# Designing a minibinder against a bacterial DUF4258 domain-containing protein

Target sequence: MITLEKTRKHFIENKVLYTSHAKHEMETDEFGSIKEEEVFQAVVNGEIIEAYKTDKPYPSVLINGKTIKNRPLHIVCSYSPENDIVIIITVYHPNPALWISFRRRK

Starting binder: MSLEEQLQLMEQAAYAALRRWRARRRQRPEQQGEEGEEEEEEELEEEAEEFFEENFKNSPSYPAFFSFFLRAFLRRFR

Predicted complex (target, then binder):
Amino acid sequence: MITLEKTRKHFIENKVLYTSHAKHEMETDEFGSIKEEEVFQAVVNGEIIEAYKTDKPYPSVLINGKTIKNRPLHIVCSYSPENDIVIIITVYHPNPALWISFRRRK
Amino acid sequence: MSLEEQLQLMEQAAYAALRRWRARRRQRPEQQGEEGEEEEEEELEEEAEEFFEENFKNSPSYPAFFSFFLRAFLRRFR
Repeated sequence: MITLEKTRKHFIENKVLYTSHAKHEMETDEFGSIKEEEVFQAVVNGEIIEAYKTDKPYPSVLINGKTIKNRPLHIVCSYSPENDIVIIITVYHPNPALWISFRRRK
Repeated sequence: MSLEEQLQLMEQAAYAALRRWRARRRQRPEQQGEEGEEEEEEELEEEAEEFFEENFKNSPSYPAFFSFFLRAFLRRFR
């Protein structure tokens, strides 16, 4: 299972791969586009709020964090051990209608 | 094939599988004739999520072993 500490280290070392879906969602987010620097900001102060242990090919986690401008971001990511790379599966600004404090589903 | 290329192929396969499932569900006569279709579309997506969660363990007919893409495509990740 991926940890926040490992994820943060991989961002610092530029060992991160964004999927095409993640890039598309970041460009088209309904609360404004999301830059990769904002994703790292959110990972630095973030917390894992859900884990998906049965996801294939690798387990994944949902990170809740905030940018330095206090934008809440949700980041779904996984870790490929054979490639030593963190995979960013999707990124979005959580919808406050669907989340309580951006941590718990309504 | 690189990791990135493998991910891209499996992403396309996962998306295509989800699109086909949604399309088949909407074309069923019972569902086409129902009132309150907006609320049923949300229920339909929840149903699809449960179907894919239940069936990935045992479903070789879904060639995508990248269930994290199917999860990311659902409305509950918003």

All structures and binding outcomes here were computed, and none was measured experimentally.

## Variant 1

E11K + F66M + A72I reversed a charge in binder helix 1 and changed two nonpolar residues in helix 4. Their original contacts were unknown, since the starting binder could not be placed reliably on the target. The variant's affinity was estimated to be lower than the start's. It could not be placed either, leaving the loss unexplained.

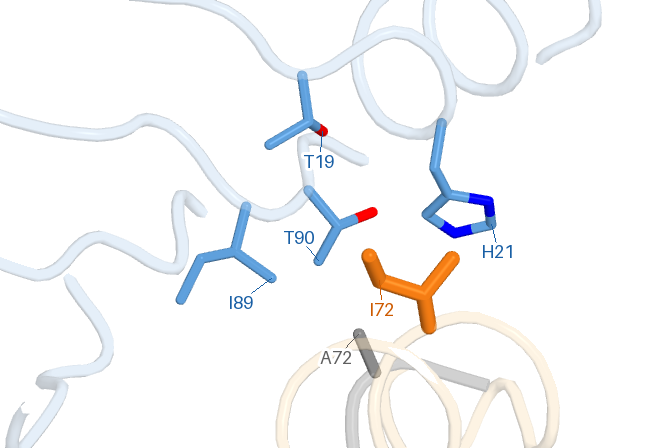
A72I near target T19, H21, I89 and T90, with the old side chain gray, the new one orange and target residues blue. Only one of the repeated predictions is pictured each time, with dashes for its possible hydrogen bonds; the text counts only contacts that most of the models share.

## Variant 2

F69N + F73D made two aromatic residues in the starting binder's helix 4 polar. This sequence was predicted to bind more loosely. Its placement was uncertain, so lost hydrophobic surface was only a possible cause.

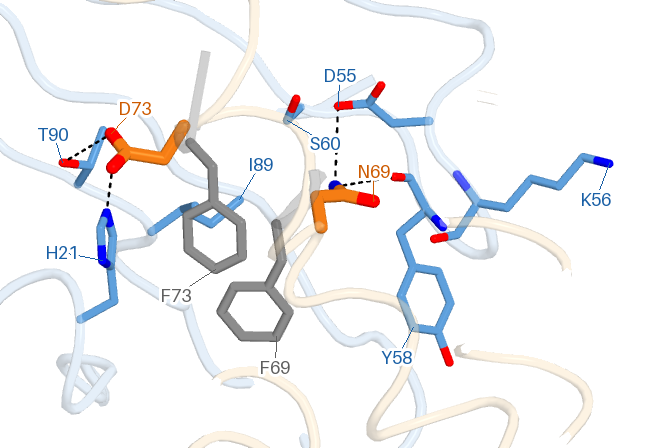
F69N + F73D near target H21, D55, Y58 and I89.

## Variant 3

L7K + F68A + R75I added a charge to the start's helix 1 and removed a ring and a charge from helix 4. It yielded a binder expected to grip less firmly. No dependable contacts emerged to say why.

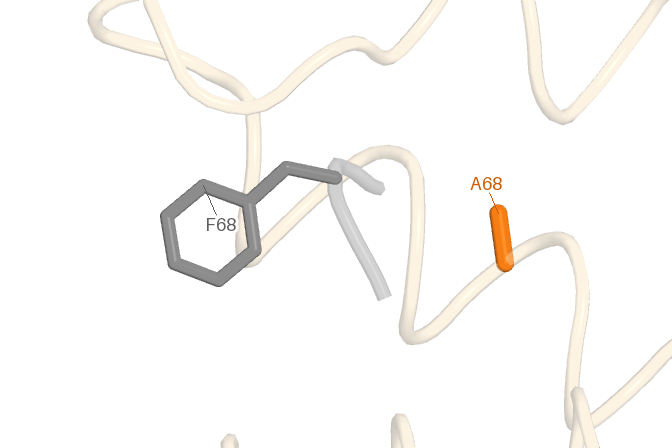
F68A, with the old binder overlaid on the new pose and no target residue close enough to draw.

## Variant 4

S67L + F68L + F77L put three leucines into the start's helix 4. Predicted binding deteriorated. The binding geometry, and thus the cause, remained unclear.

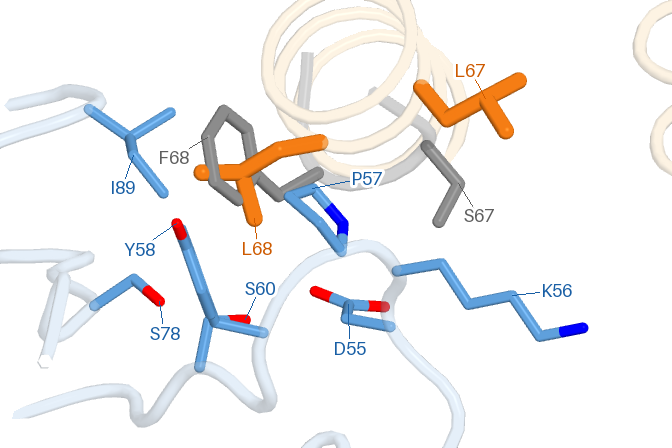
S67L + F68L near target D55, K56, P57 and I89.

## Variant 5

E11Q + F66Y + F69Y neutralized a charge in the start's helix 1 and added hydroxyls to two helix 4 rings. The computed effect on binding was detrimental. Again there was no trustworthy complex to interpret.

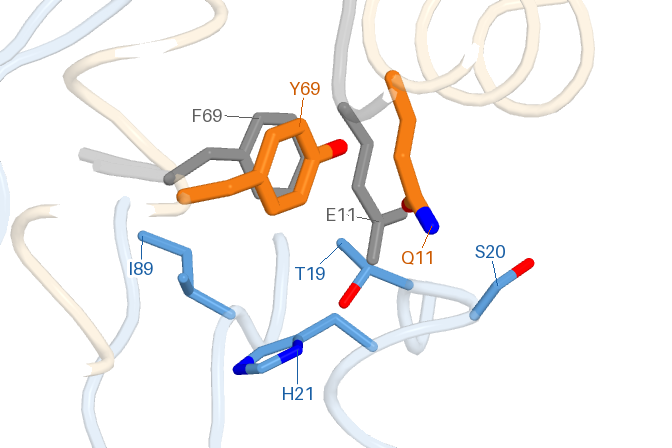
E11Q + F69Y near target T19, S20, H21 and I89.

## Variant 6

L3F + Q8N + Q12E gave the start's helix 1 a ring, a shorter amide and an acid. Affinity was estimated to be higher, and this became the best design so far.

The binder now had a defined position. Its F3 lay against target L17, S80, N83, I85 and I87, its N8 grazed target S20, and its E12 had no lasting contact. A larger side chain on that partly hydrophobic patch plausibly helped, although L3F was not tested alone.

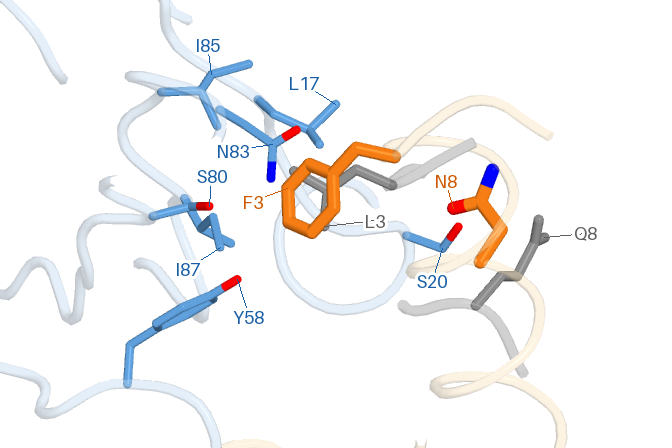
L3F + Q8N near target L17, S20, I85 and I87.

## Variant 7

E11A + P60E + F77L came next. Binder E11 had hydrogen-bonded to the backbone of target S20 and H21, while the binder's loop residue P60 had no steady partner. Binder F77 had rested on target Y52, V76, T90 and Y92. The sequence was predicted to bind much more tightly and was carried forward.

Binder A11 and L77 only brushed target H21 and L98, respectively, and binder E60 stayed free. Elsewhere, binder L7 gained target I87, binder F65 gained target P57, and binder N8 bonded to the target's S20 backbone. Binder S67 lost its bonds to target K56, and binder F68 left target D55. The benefit may have come from a resettled interface, since the replaced positions themselves gained little.

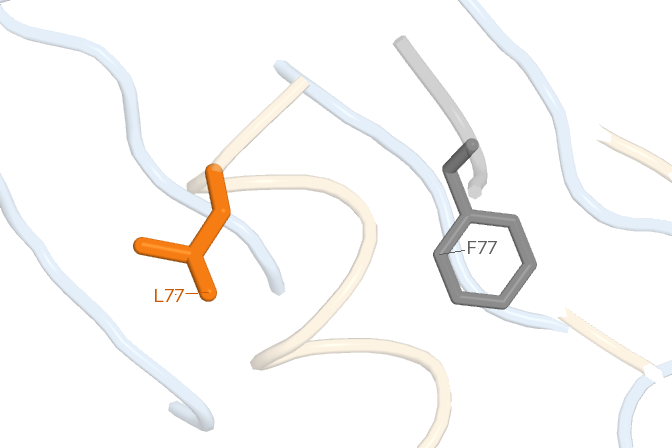
F77L, with the old binder overlaid on the new pose and no target residue close enough to draw.

## Variant 8

F73E + R76K altered helix 4. Binder F73 had leaned on target H21, while binder R76 had salt-bridged target E25, hydrogen-bonded to T90 and touched Y92. The resulting binder was expected to grip far less firmly than variant 7.

Binder K76 kept target E25 and Y92. Binder E73 hydrogen-bonded to target H21 and T90 but sat near the likewise negative E25, suggesting that repulsion outweighed the new bonds.

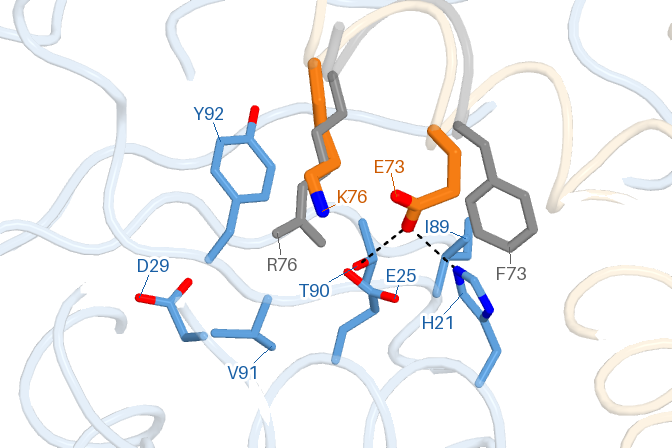
F73E + R76K near target H21, E25, T90 and Y92.

## Variant 9

E4I + L77F + R78E changed both ends of the binder. Its E4 had contacted target L17, its L77 had brushed target L98, and its R78 had grazed target L98 and R105. Predicted binding deteriorated sharply from variant 7. No reliable placement survived. F77 had been compatible with one in variant 6, which cast some suspicion on the other two replacements.

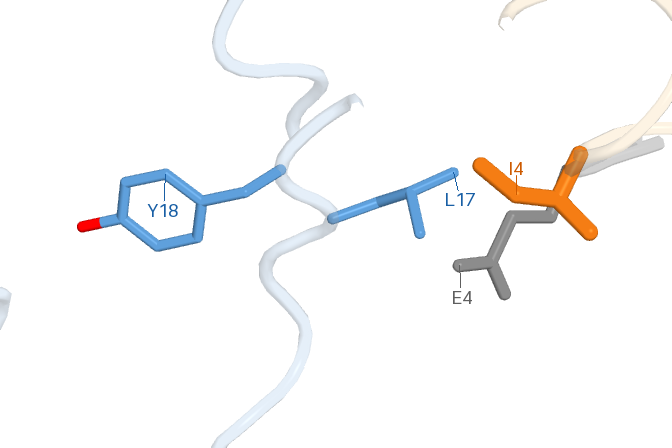
E4I near target L17 and Y18.

## Variant 10

F3K + R76M + L77W put a charge where the binder met target L17 and I87, removed the one paired with target E25, and enlarged the residue beside target L98. The computed effect was strongly detrimental relative to variant 7. The binder's position became uncertain, perhaps because hydrophobic packing and a salt bridge were disrupted together.

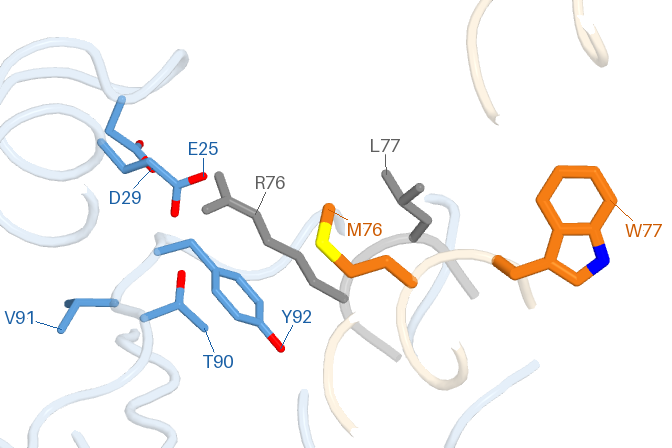
R76M + L77W overlaid on the earlier design's pose, near target E25, T90 and Y92.

## Variant 11

A72W + R76V + R78Y enlarged binder A72, which had skimmed target strand residues V76 and I89, and replaced the arginines facing target E25 and R105. Affinity was estimated to be far lower than that of variant 7.

Binder W72 contacted target Y52, S60, V61, V76 and I89 and hydrogen-bonded to D55 and S60. Binder R71 gained a salt bridge to target D55. However, binder V76 retained only target Y92, and binder Y78 had no steady partner. The added contacts may not have repaid the lost bridge to target E25.

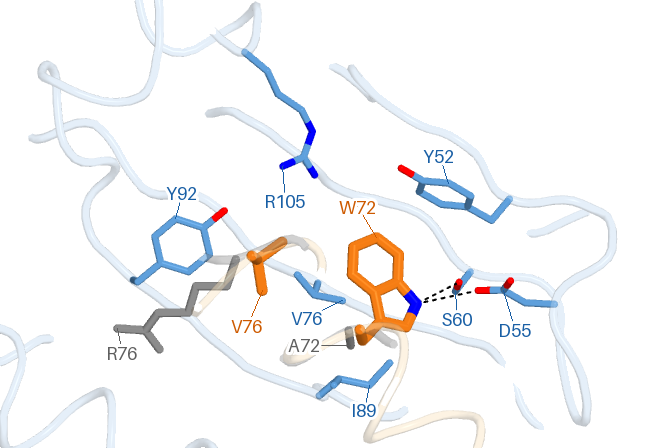
A72W + R76V near target Y52, D55, S60 and Y92.

## Variant 12

E12R + R75N + R76F changed binder E12, which had grazed target S20, and the helix 4 arginines that had bridged target D55 and E25. The sequence was predicted to bind much more loosely than variant 7. It had no dependable placement, possibly because both target acids lost their positive partners.

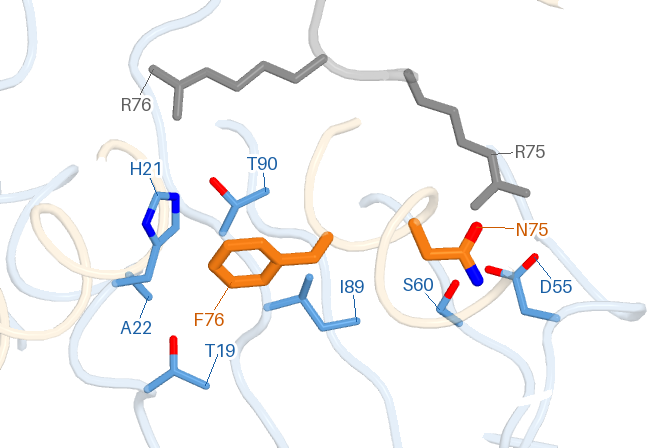
R75N + R76F overlaid on the earlier design's pose, near target H21, D55 and T90.

## Variant 13

F3Y + L7P + R71E changed binder F3 and L7, both against target L17 and I87, and binder R71, in slight contact with target D55. It yielded a binder expected to grip far less firmly than variant 7. The complex was unresolved. Proline may have distorted helix 1, and the new acid may have repelled target D55.

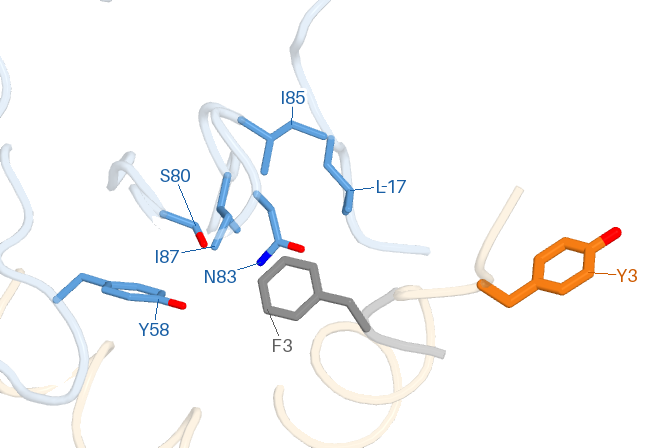
F3Y overlaid on the earlier design's pose, near target L17, N83 and I87.

## Variant 14

A64D + F68L + R76K lay within helix 4. Binder A64 had brushed target loop residues K56 and P57, binder F68 had covered those plus Y58, S78 and I89, and binder R76 had engaged target E25, T90 and Y92. Predicted binding improved over variant 7, making this the best design so far.

Binder D64 pressed against target K56 and P57, where the lysine's charge may have suited an acid. Binder L68 met target D55, P57 and I89. Binder K76 lost the bond to target T90 but kept the salt bridge. Its acceptance here pointed to F73E as the likelier problem in variant 8.

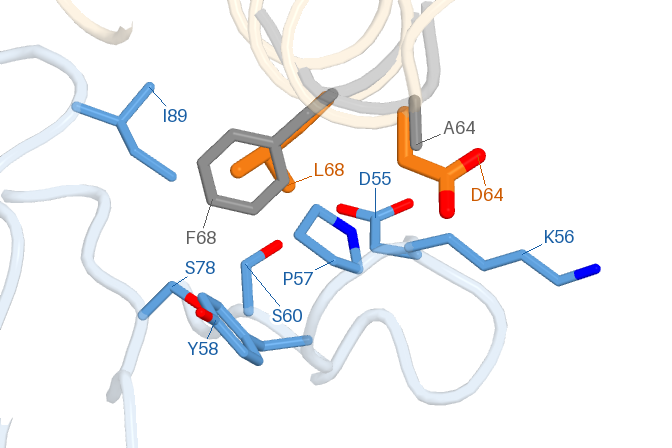
A64D + F68L near target D55, K56, P57 and I89.

## Variant 15

E39A + F65I changed a helix 3 residue without steady target contact and a helix 4 ring lying on target P57 and Y58. The computed effect was favorable compared with variant 14, and both replacements were kept.

Binder A39 remained free, and binder I65 touched only target P57. Binder F3 shifted from target L17 toward Y58, S80 and I85, while binder N8 lost a hydrogen bond to target S20. The smaller residue at binder position 65 may have made room for that shift.

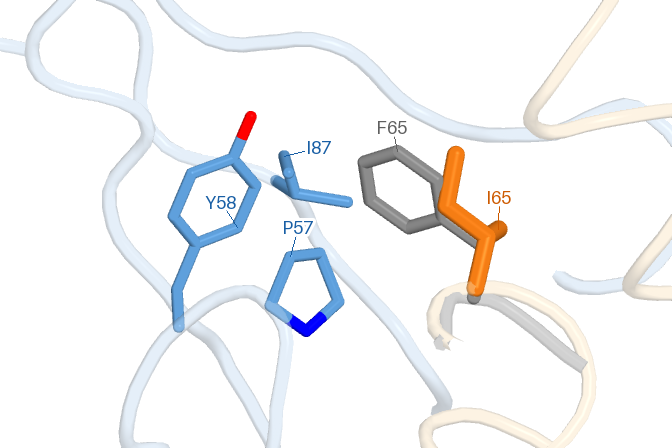
F65I near target P57, Y58 and I87.

## Variant 16

F73L + R75Q + K76M removed the helix 4 ring on target H21 and the charges paired with target D55 and E25. Affinity was estimated to be far lower than that of variant 15. The binder could no longer be placed reliably, consistent with a need for the salt bridges, although the missing ring may also have mattered.

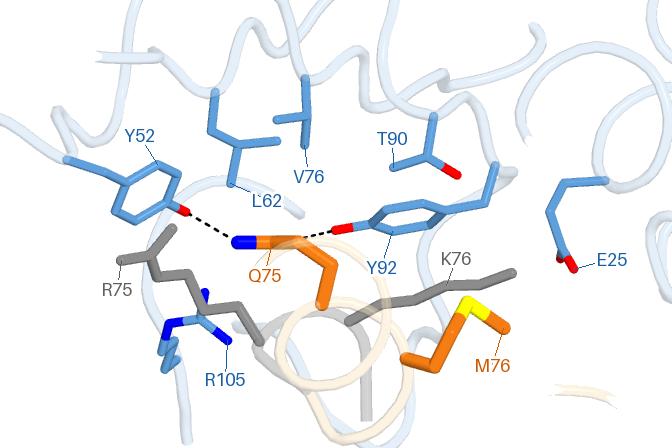
R75Q + K76M near target E25, Y52, Y92 and R105.

## Variant 17

A16R + F73Y + R78Q changed binder A16, without a steady partner in helix 1, binder F73, on target H21, and binder R78, which made a backbone hydrogen bond to target R105. The sequence was predicted to bind much more loosely than variant 15. Its position was uncertain. The added hydroxyl may have fitted poorly, but no contacts could confirm this.

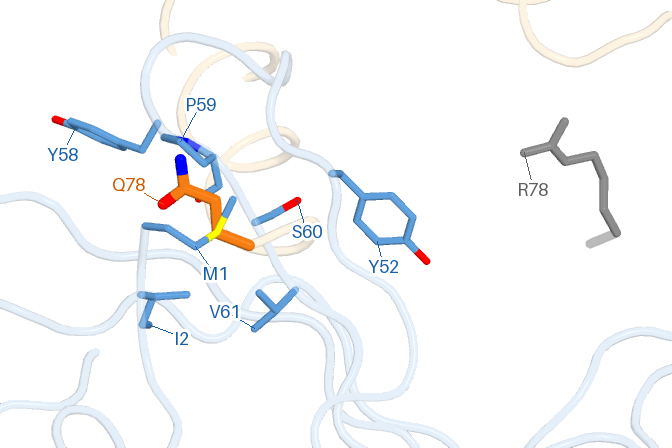
R78Q overlaid on the earlier design's pose, near target Y52, Y58 and S60.

## Variant 18

A48G + Y62L + R78Q changed binder residues in helix 3 and a loop, neither in steady target contact, and the terminal residue bonded to target R105. It yielded a binder expected to grip less firmly than variant 15.

Binder Q78 merely brushed target L98 and R105, and binder F3 lost target I85. Binder G48 and L62 stayed off the interface. The lost hydrogen bond, or a helix loosened by glycine, could have contributed.

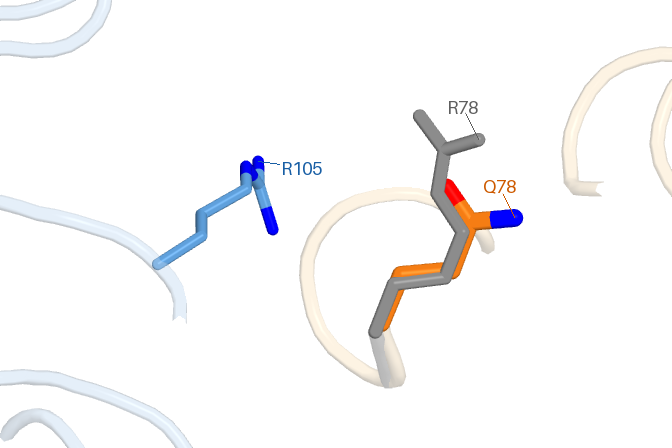
R78Q near target R105.

## What the predictions favored

Variant 15 was the best overall, with predicted binding far stronger than the start's. It carried L3F + Q8N + E11A + Q12E + E39A + P60E + A64D + F65I + F68L + R76K + F77L.

Final binder: MSFEEQLNLMAEAAYAALRRWRARRRQRPEQQGEEGEEAEEEELEEEAEEFFEENFKNSESYPDIFSLFLRAFLRKLR

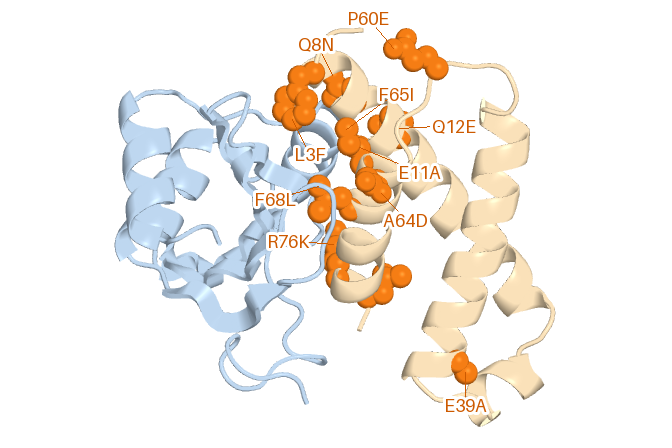
The final complex, with the target pale blue, the binder pale orange and side chains that differ from the start as orange spheres.

In binder helix 1, the predictions favored hydrophobic F3 and L7 around target I87, with binder N8 bonding to the target's S20 backbone. In helix 4, they favored acidic D64 beside target K56, nonpolar binder I65, L68 and F69 across target P57, I89 and T19, and binder F73 on target H21. Positive side chains at binder positions 75 and 76 paired with target D55 and E25, and either arginine or lysine served at 76.

Replacements always came in groups, so individual lessons remained inferences. Still, every variant that removed the charge at binder position 76 fared far worse, and every variant that replaced binder F73 lost ground. The predictions also argued against an acid near target E25, lysine or tyrosine at binder position 3, and proline within helix 1.